User: Which surface of the target does this nanobody cover? The target is a DUF5655 domain-containing protein from Flavobacteriaceae.

Target: MKPAENYILDQPEPYKSILMHLQILIESTFPEVDLQFKWNIPFYYLEQKPFCYLNPSKKKGYVDVAFWASAHLTKYNEHLISENRKVVKSLRYYKLEDINEEILLTVLKEAHQLKGKGFYKKKD

Starting nanobody: QLQLVESGGGLVQAGGSMRLSCAASGSIENYNMGWHRQAPGKQRELVAAILNTTTLYDDSVKGRFTISRDNTKNTVYLQMNSLKVEDTAVYYCARLGVSSGSGRYWGQGTQVTVSS

Modelled complex:
Amino acid sequence: MKPAENYILDQPEPYKSILMHLQILIESTFPEVDLQFKWNIPFYYLEQKPFCYLNPSKKKGYVDVAFWASAHLTKYNEHLISENRKVVKSLRYYKLEDINEEILLTVLKEAHQLKGKGFYKKKD
Amino acid sequence: QLQLVESGGGLVQAGGSMRLSCAASGSIENYNMGWHRQAPGKQRELVAAILNTTTLYDDSVKGRFTISRDNTKNTVYLQMNSLKVEDTAVYYCARLGVSSGSGRYWGQGTQVTVSS
């Protein structure tokens, strides 16, 4: 079992359930993604390029889905959280019921279409 | 080298029921197992998936299809009720969600044809 799967299975509730639901949705929608364990979190790659990552914060009580294509995202911006980060935007879930599949899938599909656009927007 | 073999497909009238089975040659425990389908001229699309006790369904099949698994038999099932002509497709079993270069596995598919 790979480190990312082990990491997810080892998480306490509600983080484990949130992470597993995110895992099943991402992997089933985009069967070609590769799950890796980078910077101590589950990290999805698409065609060997960064796609998105799953970042639980036990201190703050949520799980973030963060997008490598953040600078280029246009859909559901009102649901994307930036906080003190200059580039990274995320969808944030405190409990399993917070996962709105329509919003999540729409943002994931946009990010999928933006693969290869880079981390920063200045070249676009 | 995991092998996945689908069975249970065939011809069925609209409104009918059918159960698909996917026998795996190895363990499926703790893996994202799923059913995808491909209608003629369309992209392969998700139908249902199961990871441990978590399930996911495409909106077009919610309430009509049920995915389940038996880890002791290394088998995944898809119970399809209230079938519609739009459900006509080749149905593929898959084991997904593994790291780069590892075994994403697809079965050869089983045809489901729903006649009006």

Reply: It covers a helical face, where the target's hydrophobic M20, I24 and L25 lie beside polar E27 and S28, and reaches the following loop at P31 to V33. The nanobody's CDR2 sits on the hydrophobic patch, CDR1 meets target L9 and E27, and CDR3 lies along the loop. Numbering is sequential in each chain, with no antibody scheme. All structures and binding effects here are computed rather than measured, so they may be mistaken.

User: What does N32H do in the nanobody's CDR1?

Reply: This mutant is predicted to bind far worse than the start. N32 hydrogen-bonds to target E27, and with histidine no reliable binding arrangement emerges. The ring may not fit where the small amide does.

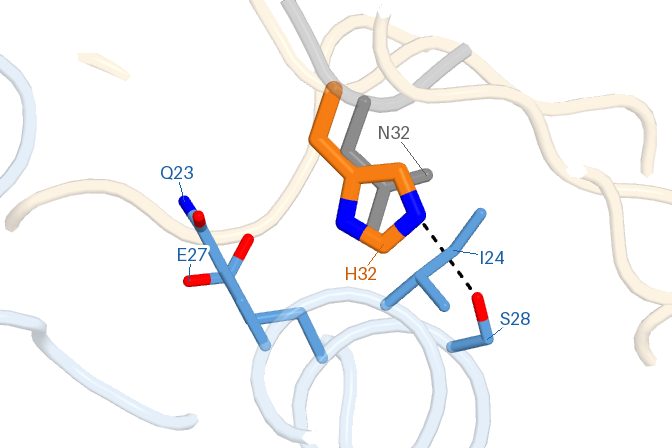
N32H near target Q23, I24, E27 and S28, with the old side chain gray, the new one orange and target residues blue. Throughout, dashed lines are the polar contacts of just the one model drawn; the text follows the consensus of the predictions, so the two can differ.

User: And T54V in CDR2 with L96D in CDR3?

Reply: Predicted binding is much worse. T54 rests on target I24 and the binder's L96 on target E27 and P31, but the mutant cannot be placed with confidence. Aspartate beside E27 could cause charge repulsion, though the substitutions' effects cannot be separated.

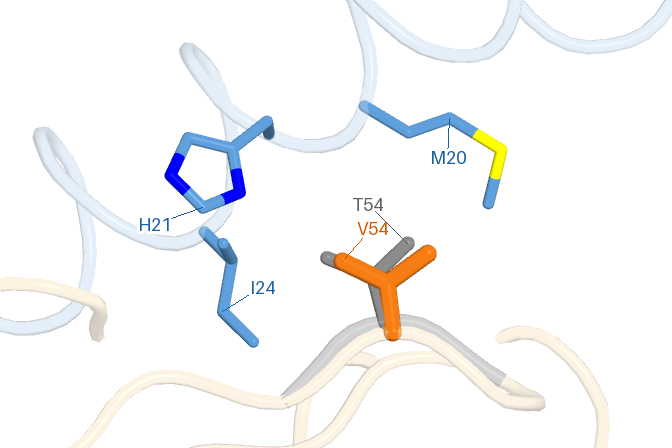
T54V overlaid on the starting pose, near target M20, H21 and I24.

User: What about T54G with V98S?

Reply: This pair is also predicted to bind far worse, leaving the start as the current lead. Glycine removes the side chain touching target I24, while V98 in CDR3 only grazes the target to begin with. The mutant's placement is uncertain, and either change could be responsible.

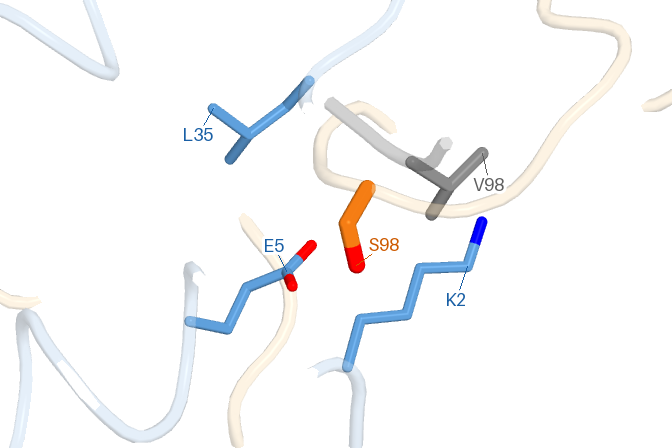
V98S overlaid on the starting pose, near target K2, E5 and L35.

User: How does T54Y fare?

Reply: It is predicted to bind better and becomes the current lead. Where threonine touches target I24, tyrosine lies against S17 and M20 and hydrogen-bonds to S17. Its longer reach along the helix probably helps.

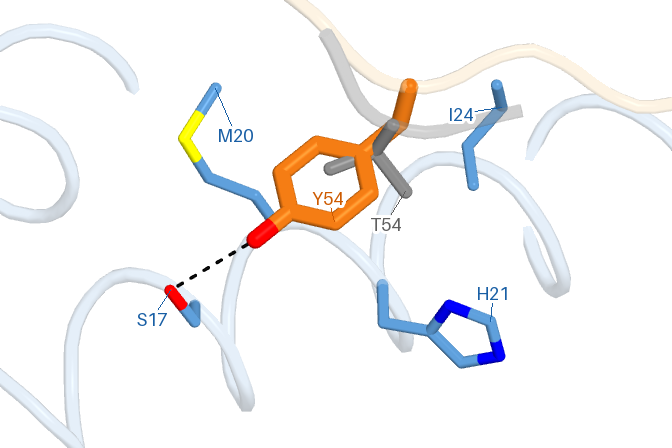
T54Y beside target S17, M20, H21 and I24.

User: What happens with N32K and A49Y?

Reply: Together they give far worse predicted binding, with no dependable pose. N32 bonds to target E27, and A49 in CDR2 tucks against target I24. Lysine would complement the glutamate's charge, but either larger side chain might crowd the interface.

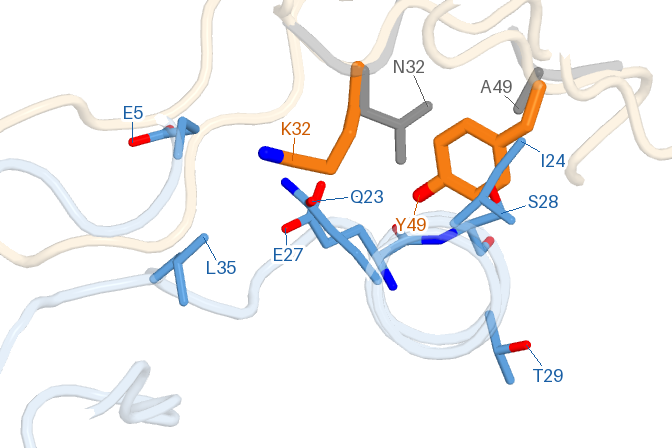
N32K and A49Y overlaid on the lead's pose, near target I24, E27 and S28.

User: And Y54F?

Reply: The mutant is predicted to bind better, so F54 is carried forward. Removing the hydroxyl sacrifices the hydrogen bond to target S17, but the ring still touches S17 and M20 and adds H21, I24 and the target's own L96. A wholly nonpolar ring seems to settle more fully into this patch. Binder Y31 also gains contact with target M1.

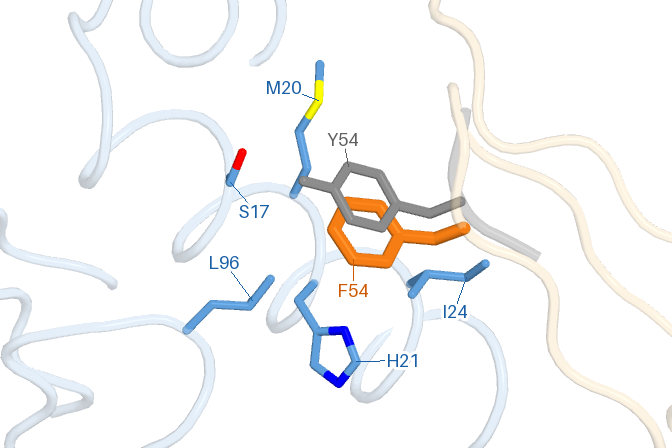
Y54F among target S17, M20, H21, I24 and L96.

User: What does V98K do?

Reply: Predicted binding is about the same, and the current lead keeps valine, which only brushes target K2, V33 and D34. K98 forms a backbone hydrogen bond with target L35 as binder G97 loses its own. The salt bridge from binder R95 to target E5 and Y31's contact with target M1 also go, so the contacts alone don't explain the even result.

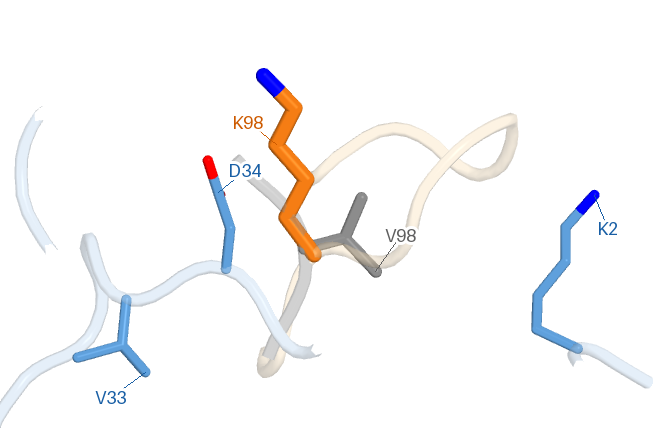
V98K near target K2, V33 and D34.

User: What about its neighbour, G97Y?

Reply: That mutant is predicted to bind far worse. G97 pairs backbone to backbone with target L35. Tyrosine instead presses against target E5, E27 and L35, and the nanobody shifts. Target E5 gains a hydrogen bond from binder S99 but loses its salt bridge with R95. The ring probably keeps the backbones apart.

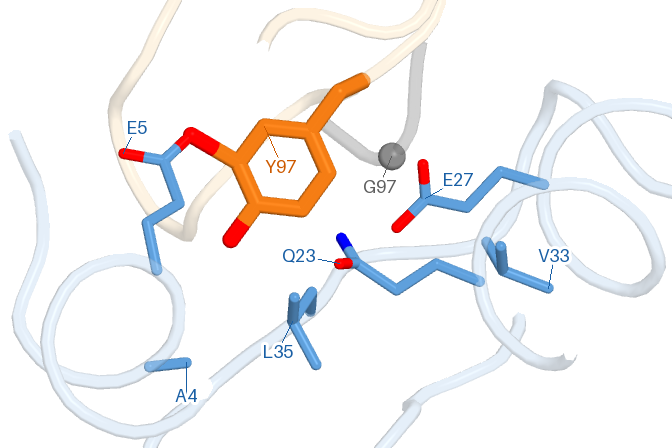
G97Y among target E5, E27, V33 and L35.

User: And G97L?

Reply: Leucine, too, is predicted to bind much worse. No trustworthy pose remains to show glycine's bond to target L35 surviving, which suggests little room for a side chain here.

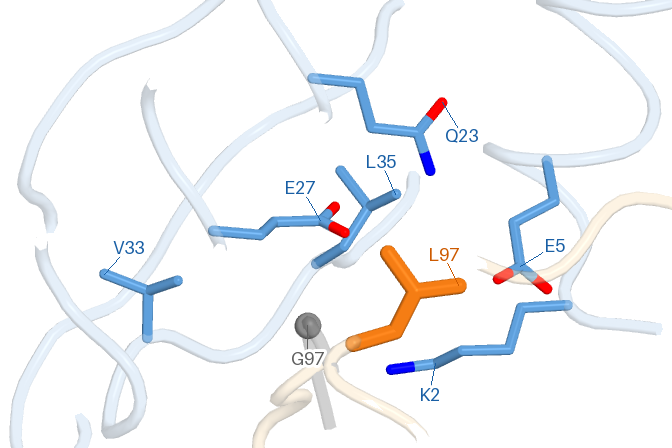
G97L overlaid on the lead's pose, near target E5, E27, V33 and L35.

User: How about F54A with G97A?

Reply: The prediction is far worse binding. A54 scarcely reaches target I24, giving up the ring's broad contact, while A97 touches target E27 in place of the L35 bond. New contacts elsewhere, including binder N32 to target S28, accompany loss of the R95 salt bridge. Both substitutions could contribute.

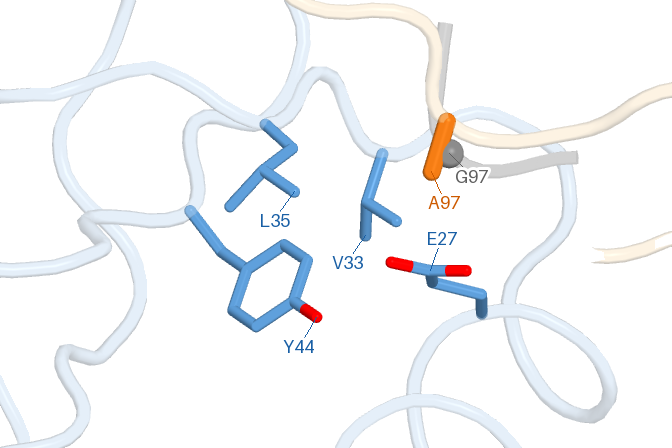
G97A near target E27, V33, L35 and Y44.

User: What do N30K and Y31I do in CDR1?

Reply: The pair is predicted to bind better, and both enter the current lead. K30 lies against target M1 and L9, as asparagine does. I31 keeps tyrosine's contact with target M1 but drops the one with E5. These modest differences don't explain the gain.

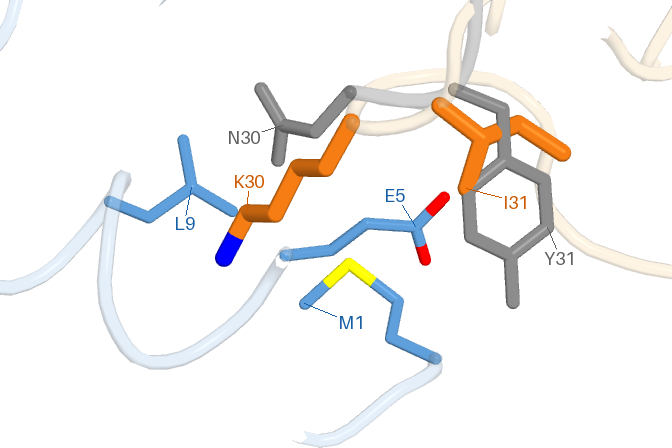
N30K and Y31I beside target M1, E5 and L9.

User: And S99K in CDR3?

Reply: It is predicted to bind far worse. Serine nestles against target E32 and D34, yet lysine finds no lasting contact despite their opposite charge. The nanobody moves, separating binder F54 from target H21 and breaking hydrogen bonds from G97 to target K2 and from S100 to target E32. Fit seems to outweigh charge here.

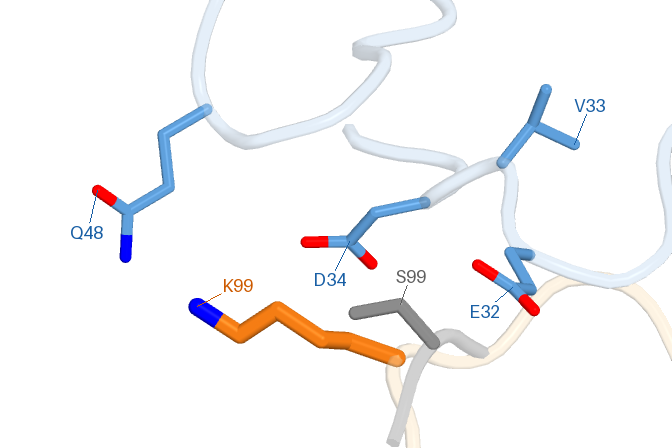
S99K near target E32, V33, D34 and Q48.

User: What if I31Y puts the tyrosine back?

Reply: Binding is predicted to be much worse. Tyrosine touches target E5 instead of M1, and binder S100 loses its hydrogen bonds to target E32. This isolates isoleucine as the favored residue when K30 is present, while K30's own value remains unclear.

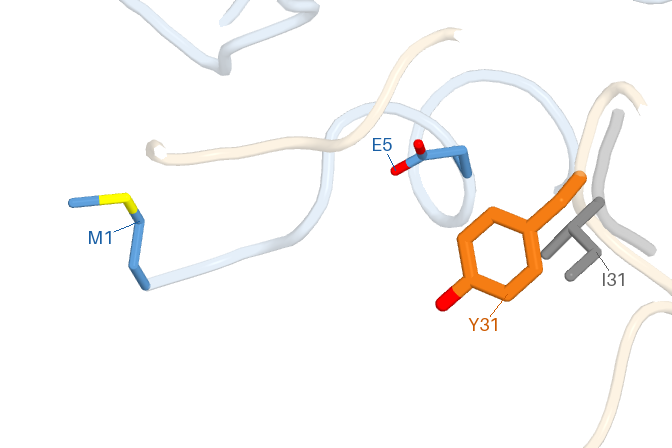
I31Y beside target M1 and E5.

User: How does V98S fare alone?

Reply: Far worse binding is predicted. Serine replaces valine's glancing contacts with a backbone bond to target V33, but the pose changes, and binder S99 and S100 both let go of target E32. Since lysine is tolerated in an earlier lead, a larger side chain may help shape the loop.

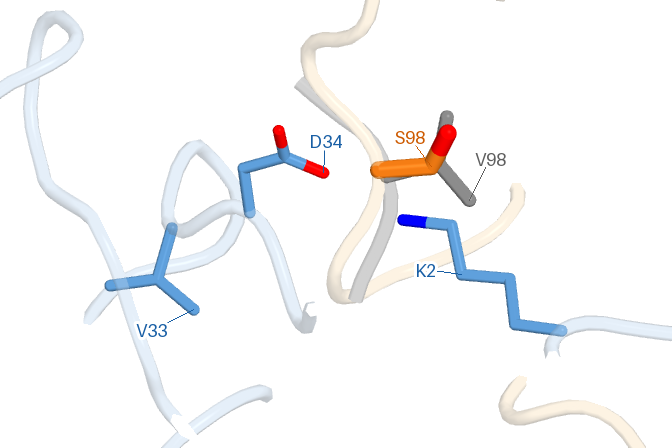
V98S near target K2, V33 and D34.

User: And F54G?

Reply: This mutant is predicted to bind far worse. Without the ring covering target M20, H21, I24 and L96, the nanobody has no convincing placement, suggesting that F54 serves as an anchor.

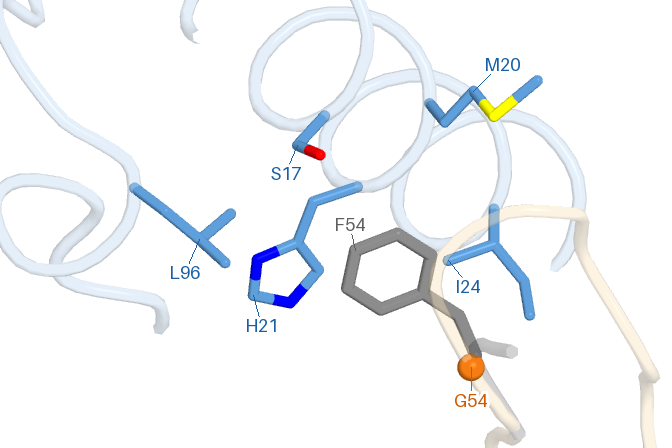
F54G overlaid on the lead's pose, among target S17, M20, H21, I24 and L96.

User: What about S99G?

Reply: It is predicted to bind worse, so serine stays. Glycine only skims target E32 to D34, where serine sits closely. Binder S100 loses its bonds to target E32, and binder L96 leaves target E27. Added flexibility may loosen the loop.

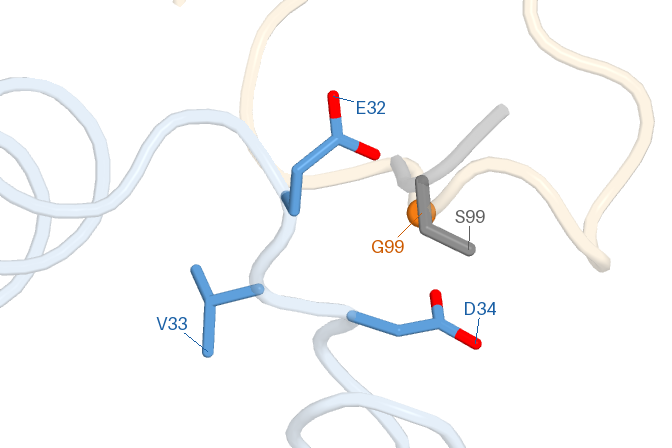
S99G beside target E32, V33 and D34.

User: Which design comes out best overall?

Reply: The one carrying N30K, Y31I and T54F, which is predicted to bind far better than the start through a confidently modelled interface.

Its sequence: QLQLVESGGGLVQAGGSMRLSCAASGSIEKINMGWHRQAPGKQRELVAAILNTFTLYDDSVKGRFTISRDNTKNTVYLQMNSLKVEDTAVYYCARLGVSSGSGRYWGQGTQVTVSS

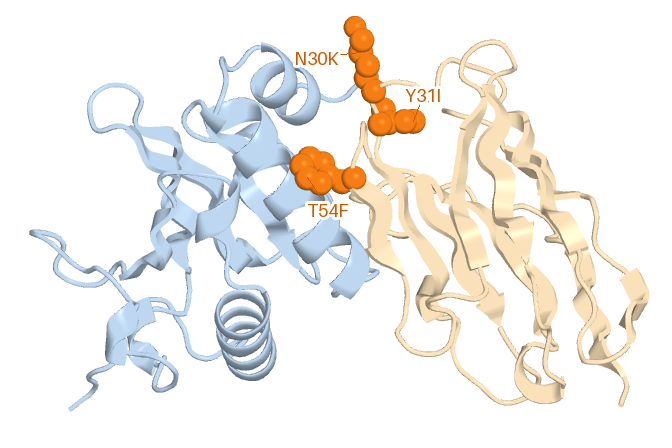
The final complex, with the target pale blue, the binder pale orange and side chains that differ from the start as orange spheres.

User: So what does this target want from a binder?

Reply: The predictions favor an aromatic ring at binder position 54, phenylalanine over tyrosine, on the patch formed by target M20, H21, I24 and L96. Binder A49, L51 and L56 extend that hydrophobic cover. In CDR1, they favor isoleucine at 31 against target M1, alongside K30, and a small amide at 32 bonding to target E27.

In CDR3, they favor glycine at 97 for backbone pairing with target L35, valine or possibly lysine at 98, and a small polar serine at 99 against target E32 and D34. In the best model, binder R95 also forms a salt bridge with target E5, while S100 and S102 hydrogen-bond to target E32 and D34, respectively.

The predictions argue against removing the ring at 54, adding bulk at 32 or 97, shrinking 98 or 99, or placing lysine at 99 simply because acidic residues are nearby.